The target is a bacterial DUF4258 domain-containing protein.

Target sequence: MKLKYTEHLENRLKLRKIDHDLPGKIFEQANEVYYDDETKYYVAIMEVNLYNKKRDVMVAFDYEDDIVKLLTIHPLKEGQKENRVRNGRWRKA

Starting nanobody, numbered sequentially along the chain: QLQLVESGGGLVQAGGSMRLSCAASRNIEDLFMGWHRQAPGKQRELVAKIYGDVIGYADSVKGRFTISRDNTKNTVYLQMNSLKVEDTAVYYCAAIDYAERESYWGQGTQVTVSS

Predicted complex (target, then binder):
């Protein structure tokens, strides 16, 4: 499977001053992967050091043929992951 | 908060075309935007989605429908070509912020395709 960053993700990394390698690292190393039932995209979540603090960070991704497209990256607010899993929006993949 | 207002629906003959618009009350550049439809007695289904430079379609509309957006006008469009009777539904615009808990929905616009 080939890994590809979207133009939106590239621009977001520059704007938010996030290391270019971080989304790929999260995708490849995350133990928590969910399907977002509202957007129909997948999310990978991993605790990483971002902005000098350990926090959960999500990467949204999708499959297109043999390509994995990484769409965006966001730090999660406290409790946000648990709430989305509890209400059924995020289903374990 | 975000308000979404759909427009452009109406009555059209099969084989015809129609363009729907969804005007948002604020910038949509970082939002997941989608068009959903609900036919009578059926569940609401996603027909087209756009996030950044990535676009997706339901199999039933691929090659006939095109989603696009104009960030300067905070507007998302759905161009519907080669319309079929089974495309008859109320069409809803939706916006989702990955950072927020809520989804935002318009009130819907009726599309009726007659044979």
């Amino acid at each position: 499977m080939k890994l590809k960053y979207t133009e939106h993700l590239e621009n977001r990394l520059k704007l938010r001053k996030i290391d270019h390698d971080l989304p790929g690292k999260i995708f490849e190393q995350a133990n928590e992967v969910y399907y977002d039932d509202e957007t129909k995209y997948y999310v990978a979540i991993m605790e990483v050091n971002l902005y000098n603090k350990k926090r959960d960070v999500m990467v949204a991704f999708d499959y297109e043929d043999d390509i994995v497209k990484l769409l965006t990256i966001h730090p999660l607010k406290e409790g946000q992951k648990e709430n989305r899993v509890r209400n059924g929006r995020w289903r374990k993949a | 908060q975000l308000q979404l207002v759909e427009s452009g629906g109406g009555l059209v003959q099969a084989g015809g075309s129609m363009r729907l618009s969804c005007a948002a009350s604020r910038n949509i550049e970082d939002l997941f935007m989608g068009w959903h439809r609900q036919a009578p007695g059926k569940q609401r289904e996603l027909v087209a989605k756009i996030y950044g430079d990535v676009i997706g379609y339901a199999d039933s509309v691929k090659g006939r429908f095109t989603i696009s957006r104009d960030n300067t006008k905070n507007t998302v469009y759905l161009q519907m070509n080669s319309l079929k009777v089974e495309d008859t539904a109320v069409y809803y615009c939706a916006a989702i912020d990955y950072a927020e808990r809520e989804s935002y929905w318009g009130q819907g616009t009726q599309v009726t395709v007659s044979s």

All structures and binding changes here are computed predictions, not measurements.

Problem: Is the variant with E29D in CDR1 and K49Y in CDR2 predicted to bind worse than the starting design?

Solution: Yes, far worse. Binder Glu29 only grazes target His8, whereas Lys49 hydrogen-bonds to the backbone of target Thr39 and Lys40 and rests against Tyr41. That makes K49Y the likelier culprit, but the mutations come together and the candidate cannot be placed reliably on the target.

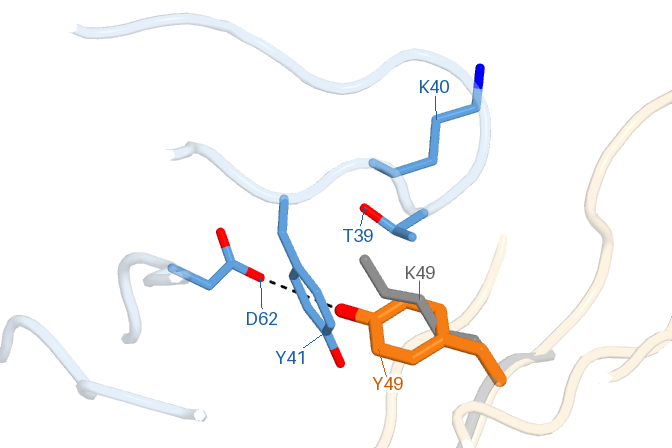
K49Y near target Thr39, Lys40, Tyr41 and Asp62, with the old side chain gray, the new one orange and target residues blue. Throughout, dashed lines are the polar contacts of just the one model drawn; the discussion ignores those that don't recur across predictions.

Problem: Claim: S103D in CDR3 improves predicted binding. Agree or disagree?

Solution: Agree, by a wide margin, and this candidate becomes the incumbent, the design that further mutations build on. Binder Ser103 hydrogen-bonds to target Glu38, while Asp103 forms a salt bridge with target Arg89. Charge pairing probably drives the gain. The loop also adds backbone hydrogen bonds to target Gln80, though it loses packing on Glu38 and Thr39.

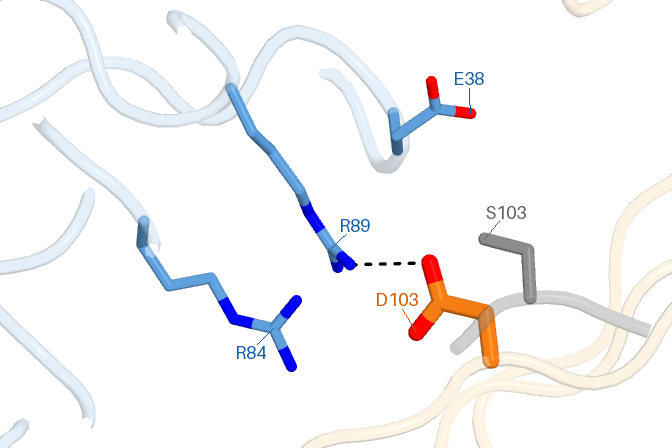
S103D with target Glu38, Arg84 and Arg89.

Problem: Is the incumbent improved by D103T?

Solution: It appears not; predicted binding worsens sharply. Threonine, a neutral hydroxyl residue like serine, trades the bridge to target Arg89 for a hydrogen bond to Glu38. Binder Glu100 also loses its bridge to target Lys77, and new contacts from binder Asp30 do not compensate.

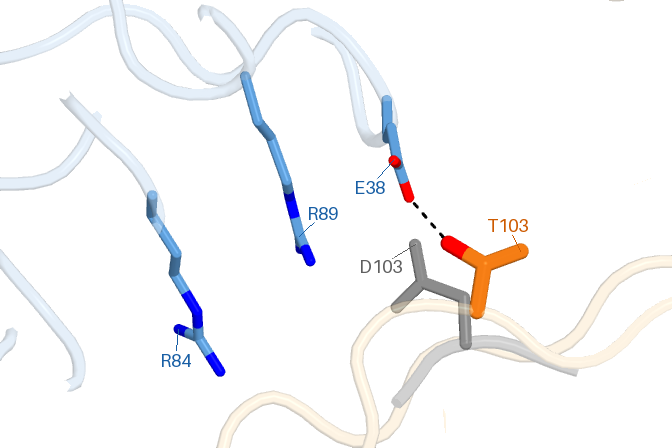
D103T with target Glu38, Arg84 and Arg89.

Problem: Would A99S in CDR3 change predicted binding?

Solution: No, essentially not, so alanine stays. Both residues hydrogen-bond to target Lys77 through their own backbone, which plausibly makes one small side chain as good as the other.

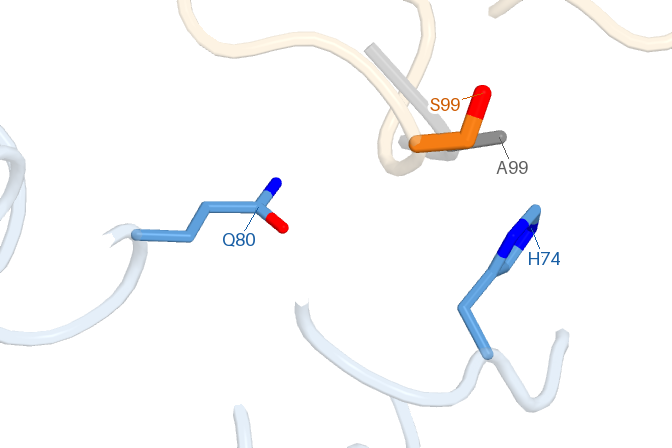
A99S near target His74 and Gln80.

Problem: Compare the CDR3 candidate carrying A99Y and R101E with the incumbent: which is expected to bind more tightly?

Solution: The incumbent. Binder Tyr99 gains a hydrogen bond to target Arg12 and packing on Arg12, His74 and Pro75. However, binder Glu101 gives up Arg101's hydrogen bonds with target Glu78 and Arg84, and binder Glu100 loses one to target Gln80. Either mutation could be responsible.

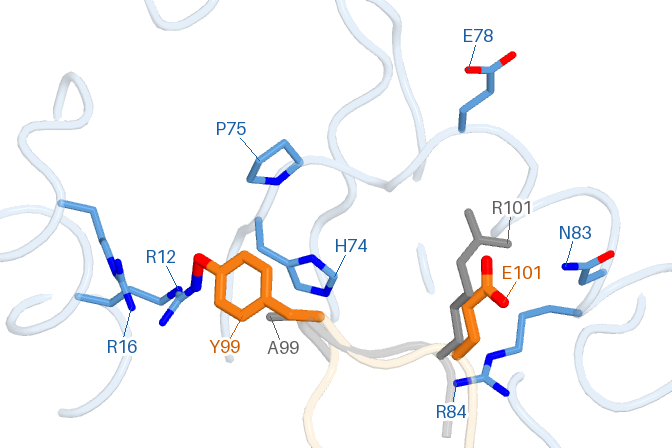
A99Y and R101E among target Arg12, His74, Pro75, Glu78 and Arg84.

Problem: Is the Y98L candidate, altered in CDR3, predicted to bind worse?

Solution: Yes, much worse. Binder Tyr98 lies against target Met58, Thr72 and His74, while leucine packs only on Thr39. A shorter, branched side chain apparently cannot cover the same surface as a flat ring.

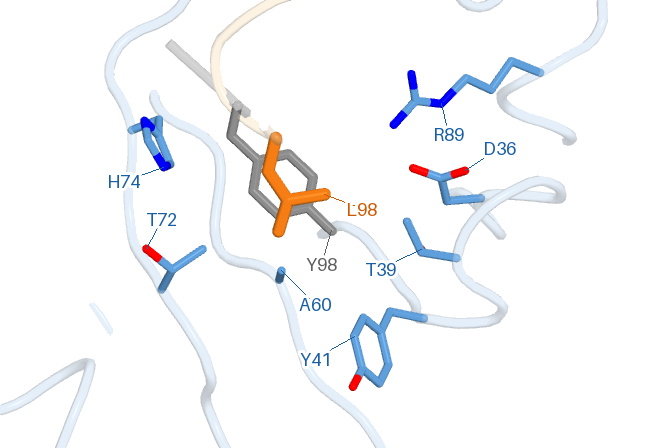
Y98L near target Thr39, Thr72 and His74.

Problem: Claim: Y98F gives a better predicted binder than the incumbent. Agree or disagree?

Solution: Disagree; it is about equal, and tyrosine stays. Phenylalanine preserves the packing on target Met58, Thr72 and His74 and also meets Thr39. Together with the leucine result, this suggests that the ring matters and the hydroxyl is dispensable.

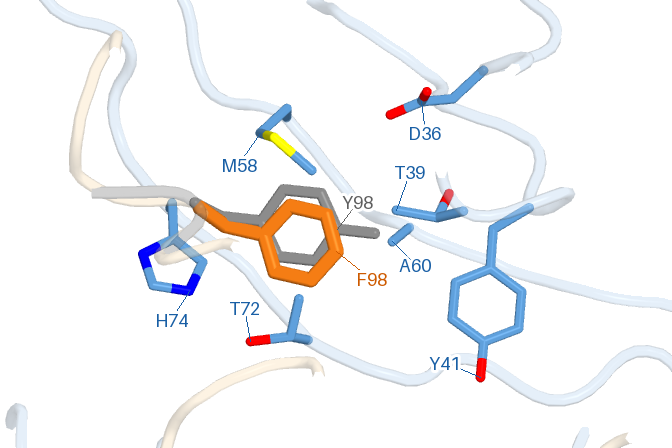
Y98F with target Thr39, Met58, Thr72 and His74.

Problem: Is the binder improved by G52L in CDR2?

Solution: It appears not; modelled binding falls steeply. Binder Gly52 sits at the edge of target His8, and the leucine candidate has no trustworthy bound structure. The loop may need glycine's small size or backbone freedom, but the contacts cannot tell us.

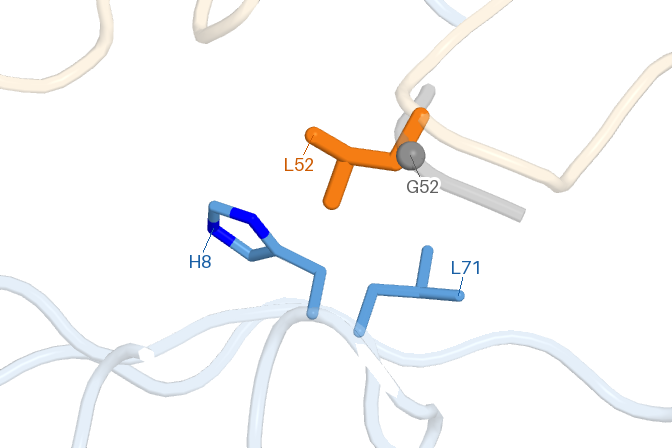
G52L near target His8 and Leu71.

Problem: Would F32S in CDR1 make any difference to predicted binding?

Solution: Yes, it becomes far weaker. Binder Phe32 presses against target Thr39 and Tyr41, which little serine hardly reaches. Lost nonpolar packing is the likely cost, and binder Asp53 also lets go of target Glu7 and His8.

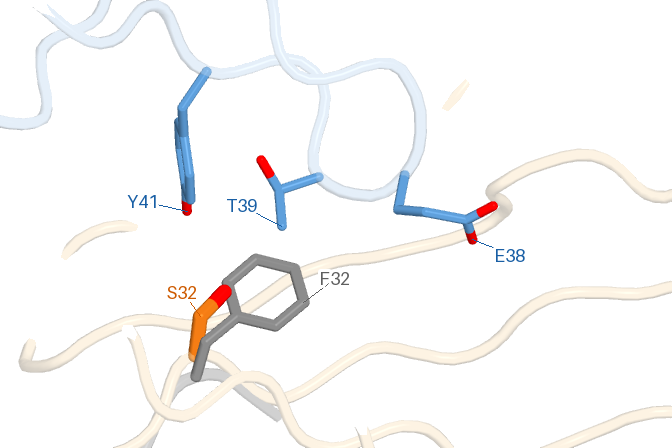
F32S with target Glu38, Thr39 and Tyr41.

Problem: Compare F32E with the incumbent: which is modelled to bind more tightly?

Solution: The incumbent, by far. No dependable pose emerges for this candidate. Presumably a charged carboxylate is costly to bury where phenylalanine covers target Thr39 and Tyr41.

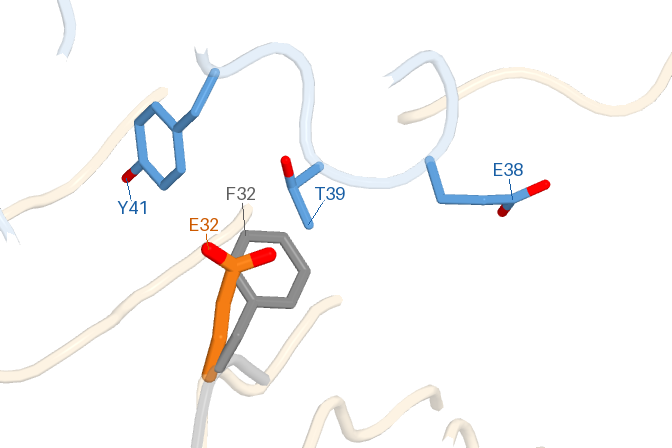
F32E laid onto the incumbent's pose, beside target Glu38, Thr39 and Tyr41.

Problem: Is the candidate with Y51N in CDR2 and E100D in CDR3 expected to bind worse?

Solution: Yes, far worse. Binder Tyr51 nestles against target His8, Leu71 and Thr72 and hydrogen-bonds to Thr72, whereas asparagine scarcely reaches them. Binder Asp100 keeps glutamate's contacts, including the bridge to target Lys77. Suspicion therefore falls on Y51N, although it is not tested alone.

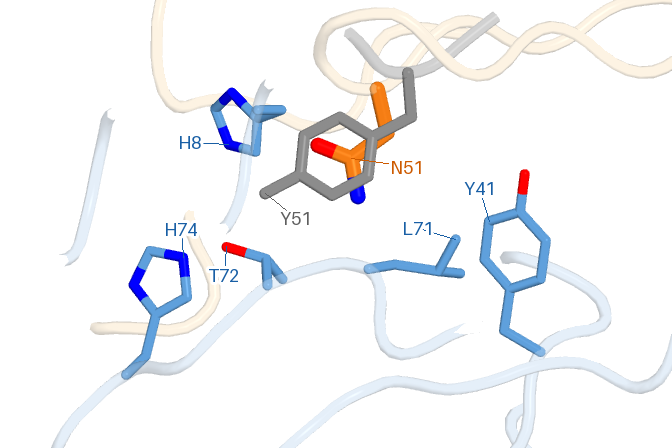
Y51N with target His8, Leu71 and Thr72.

Problem: Claim: D53P in CDR2 plus I96V in CDR3 improves computed binding. Agree or disagree?

Solution: Disagree; it is much worse. Binder Asp53 hydrogen-bonds to the backbone of target Glu7 and His8 at the start of a helix, a classic place for aspartate. Proline cannot do this and merely leans on target Thr6. Binder Val96 gains packing on target Thr39 and Arg89, while binder Tyr98 slips off target Thr72, so both mutations may contribute.

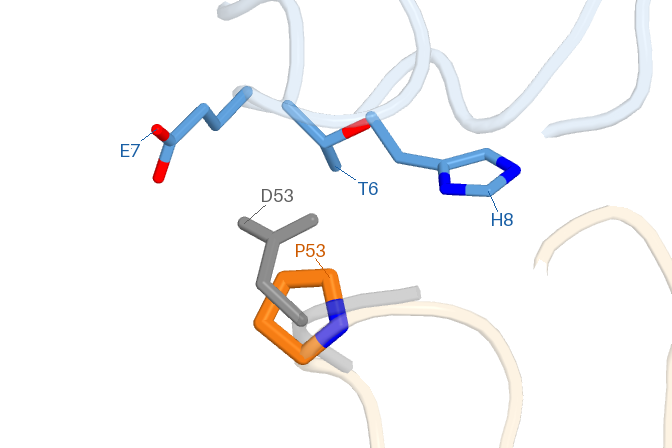
D53P with target Thr6, Glu7 and His8.

Problem: Is the incumbent improved by R101S in CDR3?

Solution: It appears not; predicted binding hardly changes, and the incumbent stays. Serine loses arginine's hydrogen bond to the backbone of target Glu78 but keeps the main-chain bond to target Arg84. The long side chain seems to add little.

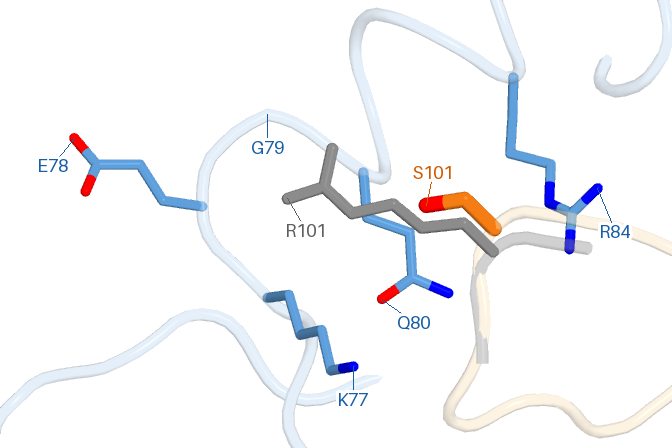
R101S near target Glu78, Gln80 and Arg84.

Problem: Would V54D in CDR2 alter modelled binding?

Solution: Yes, it strengthens, and this candidate becomes the incumbent. Binder Val54 packs against target Thr6 and Leu71. Aspartate keeps the Leu71 contact while adding a hydrogen bond to target Tyr41 and a salt bridge to Lys69. The gain likely comes from engaging polar partners that valine cannot use.

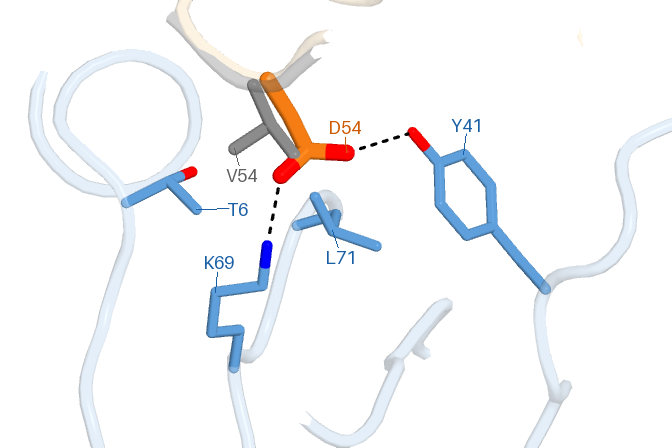
V54D with target Thr6, Tyr41, Lys69 and Leu71.

Problem: Compare the CDR2 candidate carrying G52T and D53H with the incumbent: which has tighter predicted binding?

Solution: The incumbent does. Binder Thr52 gains packing on target His8, but binder His53 loses aspartate's hydrogen bonds to the backbone of target Glu7 and His8. Those bonds may outweigh aspartate's repulsion from Glu7, though losing glycine could also hurt.

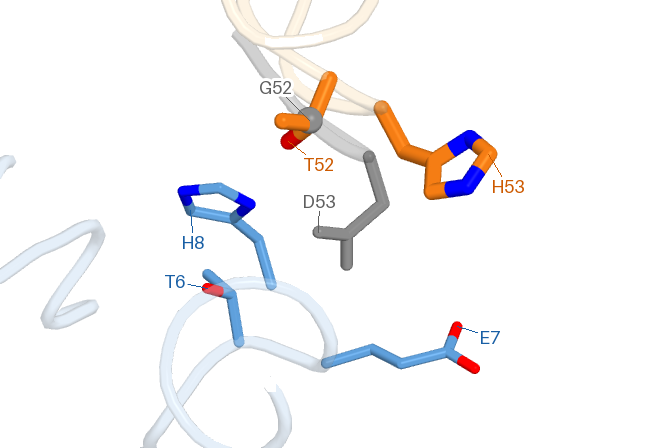
G52T and D53H with target Thr6, Glu7 and His8.

Problem: Is the candidate with F32L in CDR1 and R101G in CDR3 predicted to bind worse?

Solution: No, better, and both mutations enter the incumbent. Binder Leu32 retains the packing on target Thr39 and Tyr41, suggesting that nonpolar bulk suffices there. Binder Gly101 loses the hydrogen bond to target Glu78, and some contacts elsewhere disappear. The contacts do not explain the gain, and neither mutation can take sole credit.

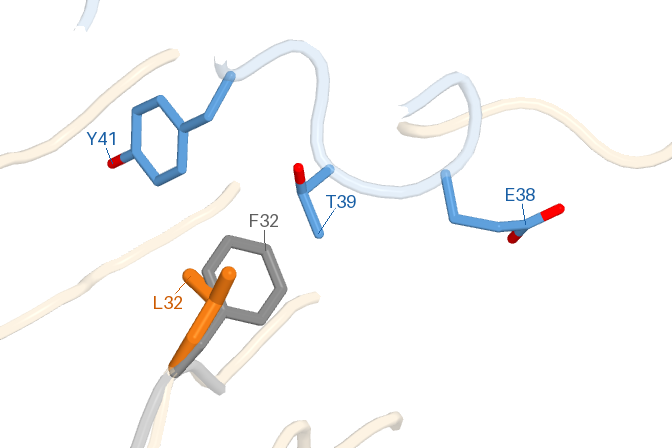
F32L with target Glu38, Thr39 and Tyr41.

Problem: Claim: Y51R in CDR2 strengthens predicted binding. Agree or disagree?

Solution: Disagree; it weakens greatly. Arginine still touches target His8 and Thr72 but loses the packing on Tyr41 and Leu71 and the hydrogen bond to Thr72. Nearby binder Asp53 also releases target Glu7. Like asparagine, arginine seems a poor substitute for tyrosine's broad ring and hydroxyl.

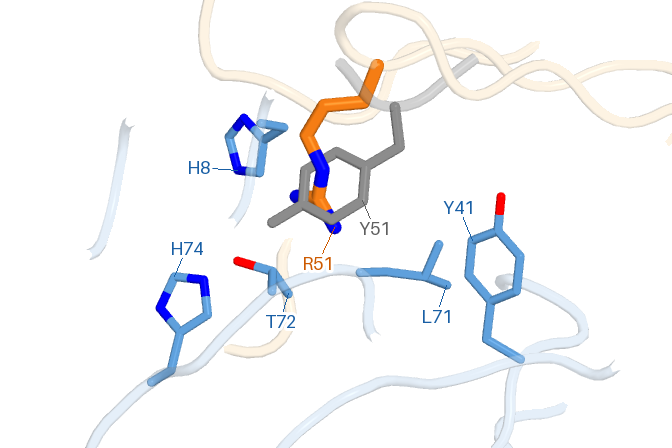
Y51R with target His8, Tyr41, Leu71 and Thr72.

Problem: Is the binder improved by E100W and D103Y in CDR3?

Solution: It appears not; computed binding is far worse. Binder Trp100 rests on target Lys77 instead of pairing with its charge. Binder Tyr103 lies against target Glu38, abandoning the bridges that the incumbent's aspartate makes to target Arg84 and Arg89. Aromatic bulk apparently cannot replace these charge pairs, though each mutation's share is unknown.

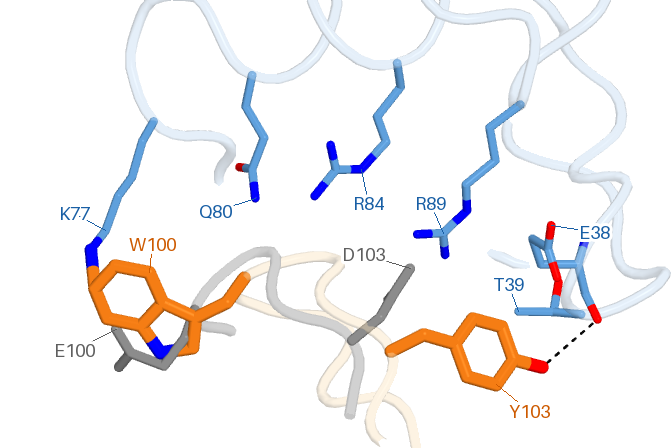
E100W and D103Y with target Glu38, Lys77, Arg84 and Arg89.

The best design overall carries F32L, V54D, R101G and S103D. It has a confidently modelled interface and is predicted to bind far better than the start.

Final sequence: QLQLVESGGGLVQAGGSMRLSCAASRNIEDLLMGWHRQAPGKQRELVAKIYGDDIGYADSVKGRFTISRDNTKNTVYLQMNSLKVEDTAVYYCAAIDYAEGEDYWGQGTQVTVSS

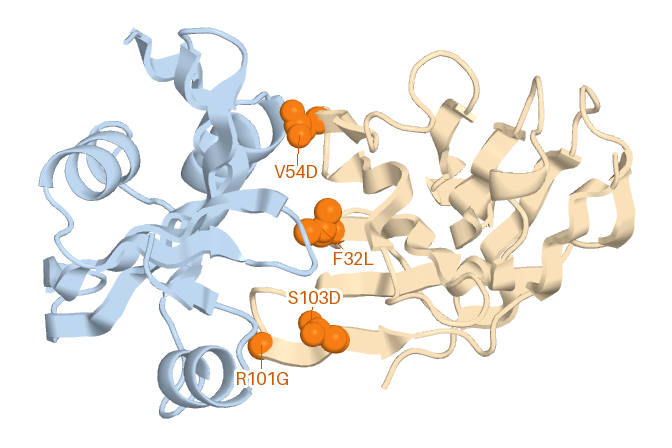
The final complex, with the target pale blue, the binder pale orange and side chains that differ from the start as orange spheres.

The predictions favor a binder that meets this target's basic residues with acids: Asp103 for target Arg84 and Arg89, Asp54 for target Lys69, and probably Glu100 for target Lys77. For packing, they favor an aromatic ring at binder position 98, tyrosine at 51, and leucine or phenylalanine at 32. They also support keeping binder Gly52 and, less certainly, Lys49 and Asp53, which grip the target's backbone. Binder positions 99 and 101 accept small side chains.

The changes to avoid, by these predictions, are removing the charge at binder position 103, losing the ring at 51 or 98, putting a small polar or acidic residue at 32, and adding bulk at 52.